Student: The target is an HPr family phosphocarrier protein from Nocardioides: MTPKRSALGEPEPEPDEPGPSDQGGSASPTHASVTLTLINPTGLHARPAAQLATALGQLDAEVVVAANGRTADGASSLELLTLGTEQGSEITVSASGPDAQRAVDTARTLVEDGFGELEQDQPAT

The starting design is an 84-residue minibinder: MTRKELKELIKETWEAIKENDEESNEEISKKMIELLEYIEENADNFPKWKRYGKPLIEQVKEQIKLPNFREDMIEMLEIMMKEA

Predicted complex (target, then binder):
């Protein structure tokens, strides 16, 4: 019916091995990574952490966010909070799975939008 | 402590902060830190909650000076209620 997402066996990081014999197929990457700099005043505190975790948790990808020598499950608001980031902190978003690139793109968009905390020229106030 | 007690403790703190919009950030932070210390001290049967105590206390202390601290603490409590 509507199967829940659950772990396939837990594949640990295996290096991709050589064998470049099937060039030409265009396929979404199953691994993606990006390093981003937080530009919003509060970094990944409660509201930004919730926004990020909600967006990433909807995707079919395992996402890890790293900062300050710590790592967090990108779909866990609580773990993101524990990273201890602030404005200007760098985070590295690493994703694996069918939505890996989408996860990285989603994180980039939220970070570049400052999680909606940036002062912007808004239409008349 | 039981899961029900954990949820109730978080909810009581959330209600207390939401019902008093005249508290200073310092008063709010004291409530947050007391909650988090209590969980850390009493949540031996919830290993993740015991592990989160210190980082979350540090986050509260770092955020006191930022705008919207009260709203941020309310959101943190809502995250905690959802995770409990």
């Amino acid at each position: 019916m509507t199967p829940k997402r659950s772990a396939l066996g837990e594949p640990e990081p295996e290096p991709d091995e050589p064998g470049p014999s099937d060039q030409g197929g265009s396929a979404s990457p199953t691994h993606a990574s990006v390093t981003l700099t937080l530009i919003n005043p509060t970094g990944l505190h409660a509201r930004p952490a919730a926004q990020l975790a909600t967006a990433l948790g909807q995707l079919d990808a395992e996402v890890v966010v790293a900062a300050n020598g710590r790592t967090a499950d990108g779909a866990s608001s609580l773990e993101l909070l524990t990273l201890g980031t602030e404005q200007g902190s760098e985070i590295t978003v690493s994703a694996s799975g069918p939505d890996a690139q989408r996860a990285v793109d989603t994180a980039r968009t939220l970070v570049e939008d400052g999680f909606g905390e940036l002062e912007q020229d808004q239409p008349a106030t | 402590m039981t899961r029900k007690e954990l949820k109730e403790l978080i909810k009581e703190t959330w209600e207390a902060i939401k019902e008093n919009d005249e508290e200073s950030n310092e008063e709010i932070s004291k409530k947050m830190i007391e909650l988090l210390e209590y969980i850390e001290e009493n949540a031996d049967n919830f290993p993740k909650w015991k592990r989160y105590g210190k980082p979350l206390i540090e986050q509260v202390k770092e955020q006191i000076k930022l705008p919207n601290f009260r709203e941020d603490m309310i959101e943190m409590l809502e995250i905690m209620m959802k995770e409990a």

How does it sit on the target?

Tutor: Its third and fourth helices form the interface. Binder residues W49, Y52, L56, I79 and E83 surround target L78, and P55 rests on target T82. Binder Q59, Q63 and D72 meet target H45, while binder L66, in a loop, touches target T42. All structures and outcomes here are computed, not measured, and real binding may differ.

Student: Tighter or looser binding after L66->F in the binder?

Tutor: Tighter, the prediction says. Both side chains lie against target T42, so the partner is unchanged, but a broad aromatic ring may cover that target loop better. This candidate becomes the template, the best design so far and the basis for further mutations.

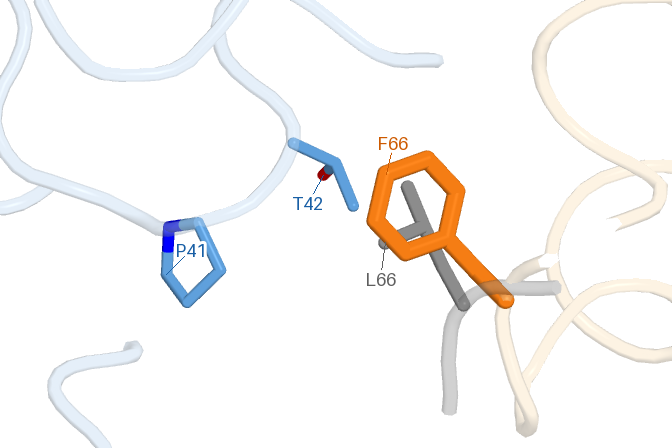
L66->F beside target P41 and T42, with the old side chain gray, the new one orange and the target blue. Dashes in these pictures mark polar contacts in a single prediction; the discussion ignores those that don't recur across predictions.

Student: Predict the consequence of L56->K + Q59->P for target engagement.

Tutor: Probably far weaker engagement, with no reliable binding position. In the template, L56 nestles against target L78 and T82, and Q59 grazes target H45 and its surroundings. Lysine brings charge to a greasy contact, and proline can disrupt helix 3. Either could be responsible, and neither is kept.

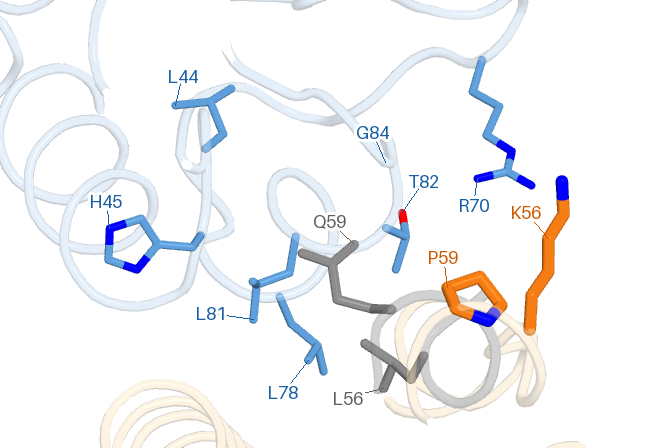
L56->K + Q59->P, laid onto the earlier pose, near target H45, L78, L81 and T82.

Student: Rank E83->L against the template: which binds more strongly?

Tutor: The template is predicted to. Leucine touches target L78 just as glutamate does, while binder I79 loses contact with target L81. Perhaps the packing of helix 4 shifts unfavorably. E83 stays.

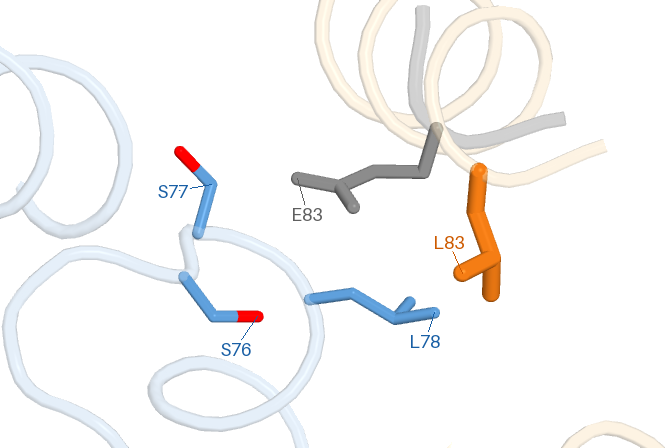
E83->L beside target S76, S77 and L78.

Student: Does F66->R + I79->M leave binding intact?

Tutor: No, it is expected to impair binding. Arginine only skims target T42, where the ring fits snugly. Methionine keeps target A46, S77 and L78 but loses L81. Binder E75 also loses its salt bridge to target R47, and binder E83 nears the like-charged target E79. The blame cannot be divided, and both mutations are dropped.

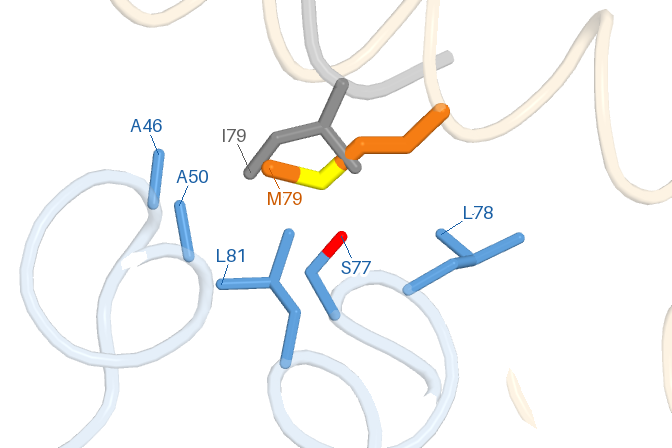
I79->M among target A46, S77, L78 and L81.

Student: Explain briefly how P55->H + E83->M changes binding.

Tutor: It erodes predicted binding. The new side chains keep the old partners, target T82 and L78 respectively. However, binder W49 leaves target L78, binder L56 leaves target T82, and a salt bridge from binder E58 to target R70 disappears. Those neighboring losses may explain why the template stays ahead.

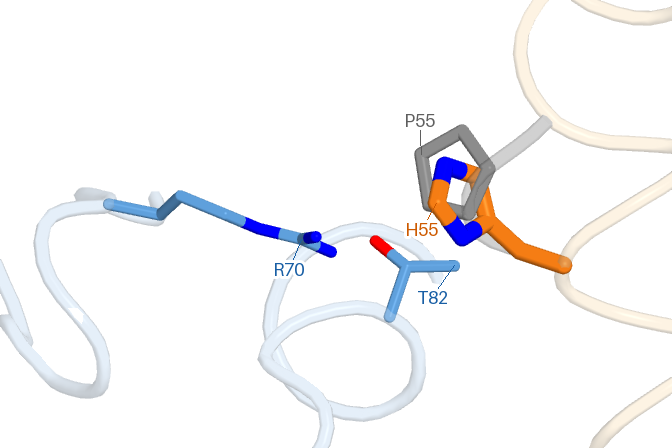
P55->H next to target R70 and T82.

Student: Is Q63->A + E83->M an improvement over the template?

Tutor: No, it is a predicted step backward. Alanine barely reaches target H45, and methionine still touches target L78. Binder Q59 gains a hydrogen bond to target H45, but the salt bridges to target R47 and R70 go. Binder W49 again leaves target L78, which suggests a link to the shared methionine without proving it.

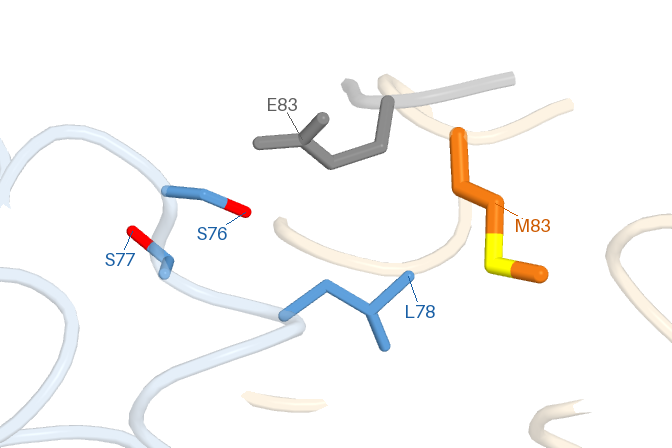
E83->M alongside target S76, S77 and L78.

Student: Tighter or looser after F66->W + E75->A?

Tutor: Looser, as modelled. Tryptophan trades target T42 for P41 and E117. Alanine stays near target A46 and R47 but has no charge to pair with the arginine, and binder E58 loses its bridge to target R70 as well. Either mutation might be costly, so the template stands.

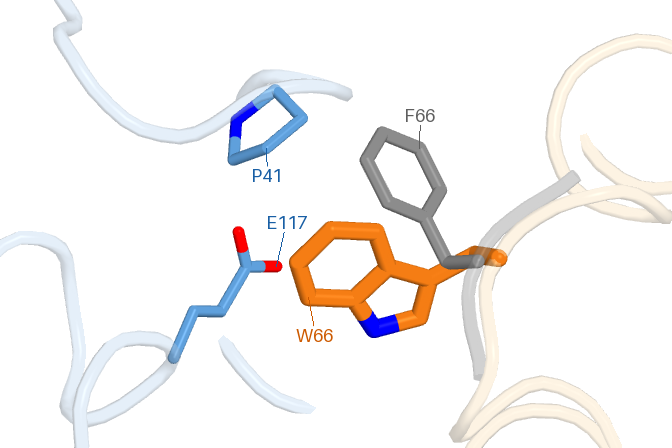
F66->W near target P41 and E117, with the old binder laid onto the new pose.

Student: What do you predict for engagement with E75->D?

Tutor: Probably no change. The shorter aspartate gives up contact with target A46 but preserves the salt bridge to target R47. Charge seems to matter more than length here. The template keeps E75.

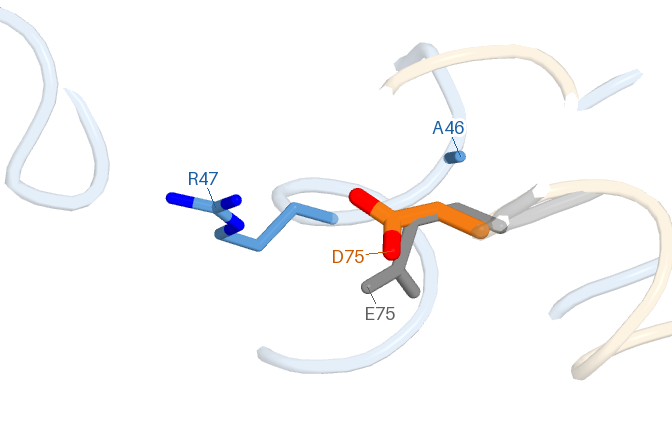
E75->D facing target A46 and R47.

Student: Which binds more strongly, L56->F + F66->L or the template?

Tutor: The template, by a wide predicted margin, and the candidate has no dependable pose. Reverting position 66 undoes an earlier gain, but leucine there allows a bound pose in the starting design. Suspicion therefore falls on F56, whose ring may not fit where leucine meets target L78 and T82.

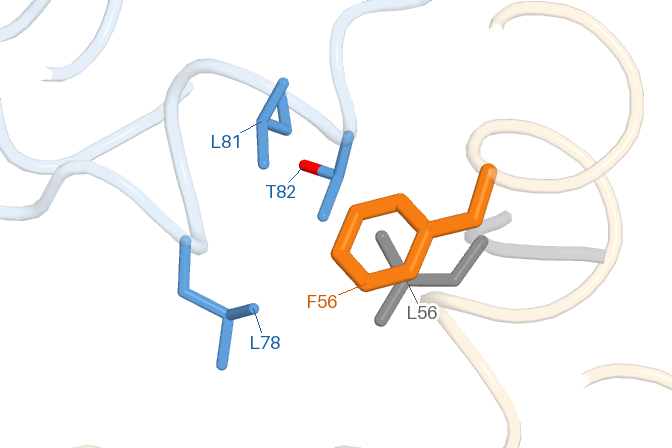
L56->F by target L78, L81 and T82.

Student: Does E62->Y leave binding intact?

Tutor: Yes, and it improves predicted binding. The glutamate has no lasting target contact, and in the starting design it lies near the like-charged target E86. Tyrosine lies against target T42 and E86 and hydrogen bonds to the backbone of target P41 and Q87. A neutral ring with a hydroxyl seems well suited to linking these two loops. This is the new template.

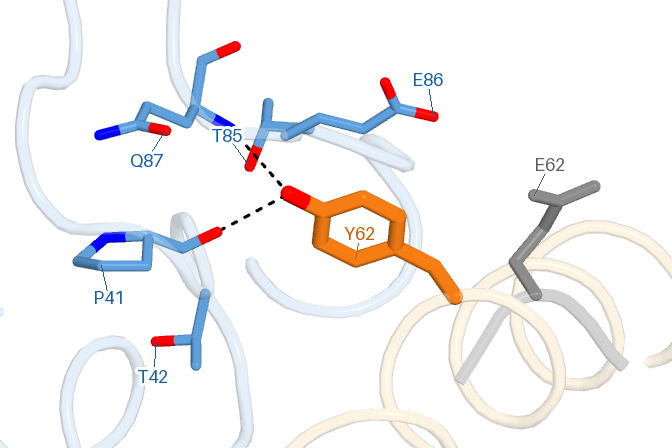
E62->Y among target P41, T42, E86 and Q87.

Student: What does Q63->V do?

Tutor: It leaves predicted binding about as is. Valine keeps the contact with target H45 but drops glutamine's hydrogen bond to the backbone of target T42. Binder D72 also loses one to the backbone of target A46. Those bonds appear dispensable, though with no gain Q63 remains.

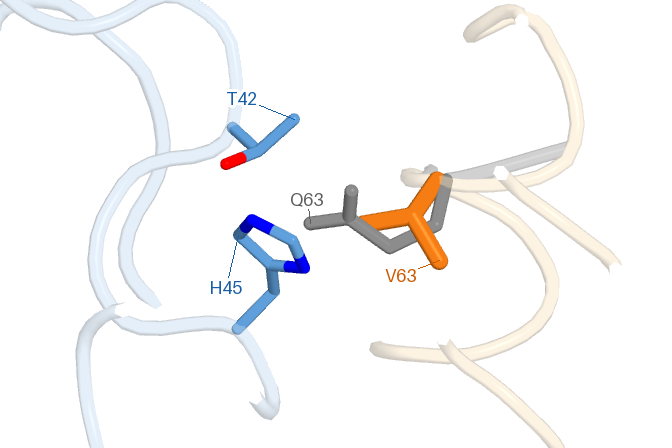
Q63->V beside target T42 and H45.

Student: Is Q63->F an improvement over the template?

Tutor: No, the prediction puts it behind. Like valine, it touches target H45 without the bond to target T42. But now binder Y62 loses both backbone hydrogen bonds and its contact with target T42, gaining only a bond to target E86. The bulky ring probably displaces the tyrosine, and it is not kept.

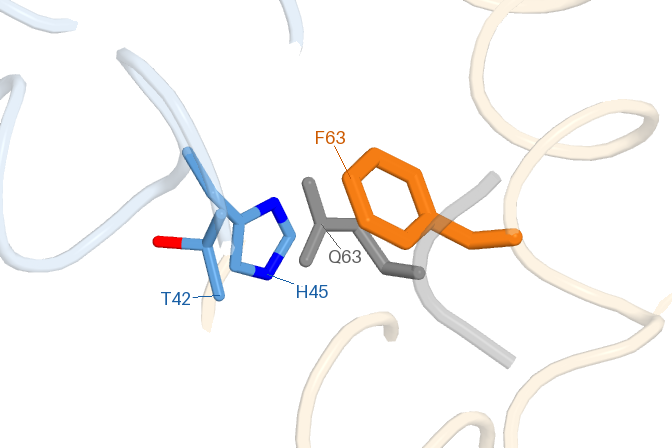
Q63->F beside target T42 and H45.

Student: Tighter or looser with F66->L + E75->N + M76->N?

Tutor: Much looser, by prediction. Leucine keeps target T42 but loses P41, which the ring now also covers. N75 has no charge and only brushes target A46 and R47. N76 presses on target L81, which methionine hardly touches, putting a polar amide against a greasy side chain. Binder D72 loosens its hold on target H45 and A46 too. The costs may add up, and all three are discarded.

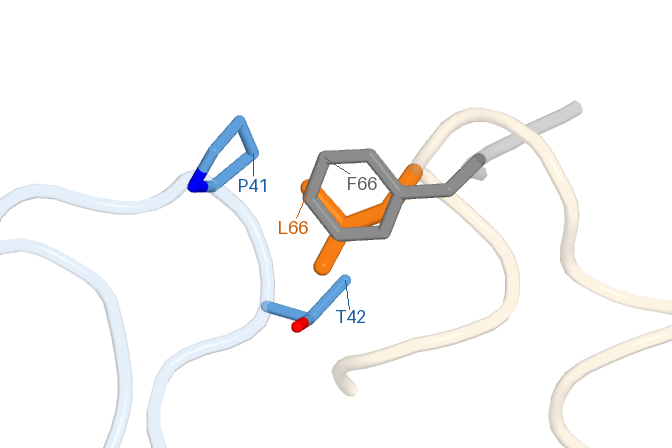
F66->L near target P41 and T42.

Student: Predict what R51->E + F66->L does to engagement.

Tutor: Probably weaker engagement. Position 51 has no regular target contact either way. Leucine scarcely reaches target P41 and T42, binder Y62 slips off target T42, and binder D72 loses hydrogen bonds to target H45 and A46. That fits the earlier preference for F66, although the charge reversal could contribute. The template is unchanged.

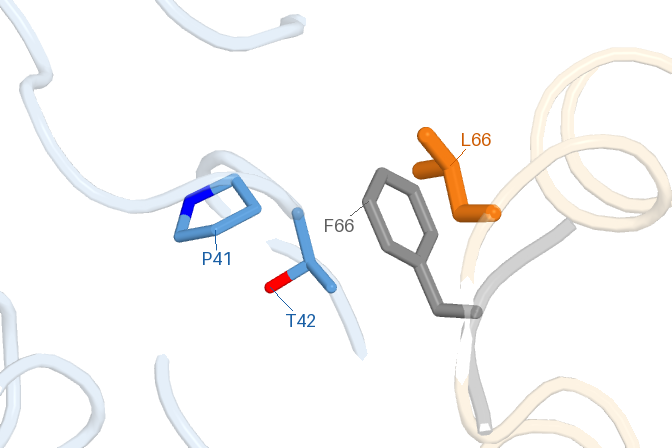
F66->L next to target P41 and T42.

Student: Rank P55->L + Q59->R against the template.

Tutor: The candidate appears stronger in the prediction. Leucine keeps proline's partners, target R70 and T82, and may steady the helix. Where glutamine makes only glancing contacts, the longer arginine rests on target H45 and hydrogen bonds to target T85 and the backbone of T42 and T85. Binder Q63 and D72 each lose a backbone bond. Arginine shows the clearer change, but the pair shares the credit and enters the template.

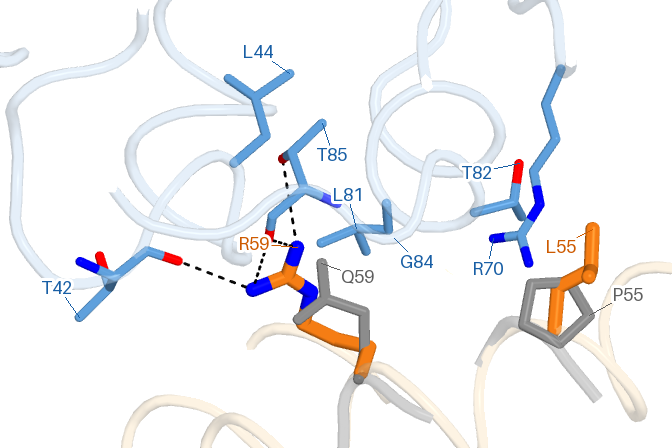
P55->L + Q59->R near target T42, R70, T82 and T85.

Student: Does E58->A leave binding intact?

Tutor: No, it impairs computed binding. Alanine cannot make the salt bridge to target R70, and binder R59 comes away from target H45. As a lone mutation, this is good evidence that the glutamate helps, so E58 stays.

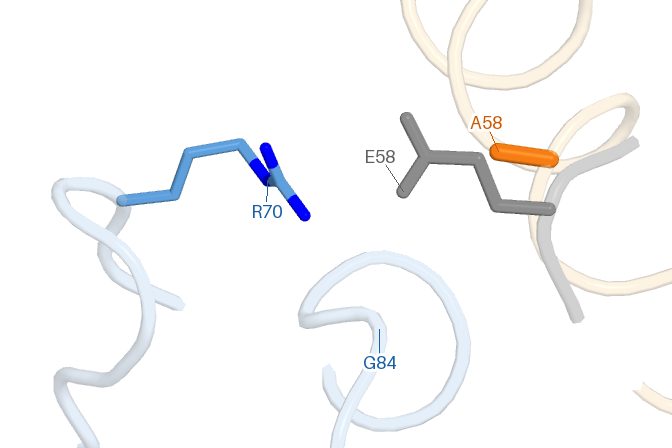
E58->A near target R70 and G84.

Student: How does E15->K + S29->A + E41->N change binding?

Tutor: It boosts predicted binding, and all three are carried forward. They sit in helices 1 and 2, with no persistent target contact before or after, so contacts do not explain the gain. A less negative binder might suit this acidic target, or the fold might be steadier, but both are guesses.

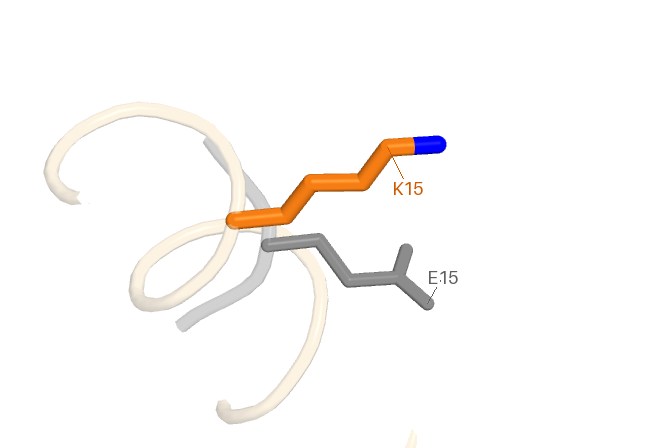
E15->K, with no target residue close enough to be drawn.

Student: Which design is best overall?

Tutor: That candidate, which is predicted to bind far better than the start and has a confidently modelled interface. It carries E15->K + S29->A + E41->N + P55->L + Q59->R + E62->Y + L66->F.

Its sequence is: MTRKELKELIKETWKAIKENDEESNEEIAKKMIELLEYIENNADNFPKWKRYGKLLIERVKYQIKFPNFREDMIEMLEIMMKEA

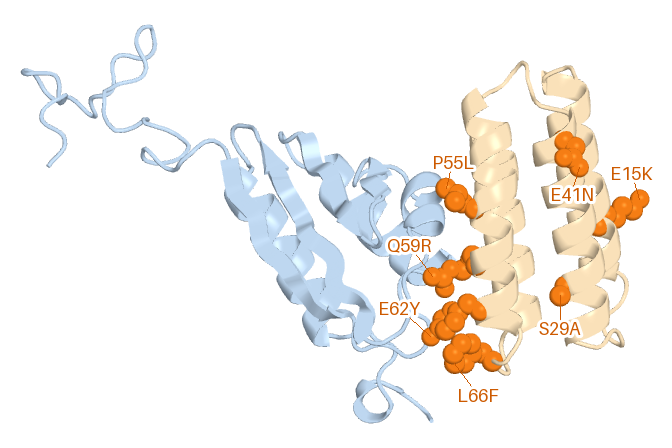
The final complex, with the target pale blue, the binder pale orange and side chains that differ from the start as orange spheres.

Student: So what does this target want from a binder?

Tutor: The predictions favor close, largely hydrophobic packing over target L78, L81 and T82, supplied by binder W49, Y52, L55, L56 and I79. At the target loops, they favor phenylalanine at binder position 66 and tyrosine at 62, whose hydroxyl can bond to exposed backbone. R59, adopted together with L55, reaches backbone too. Acidic side chains at binder 58 and probably 75 suit the target's arginines, R70 and R47, while binder D72 bonds to target H45.

The predictions disfavor a bulky ring at binder 63, leucine at 83 and loss of the acid at 58. With less certainty, because the mutations come in combinations, they also argue against charge or extra bulk at 56, proline at 59 and methionine at 83.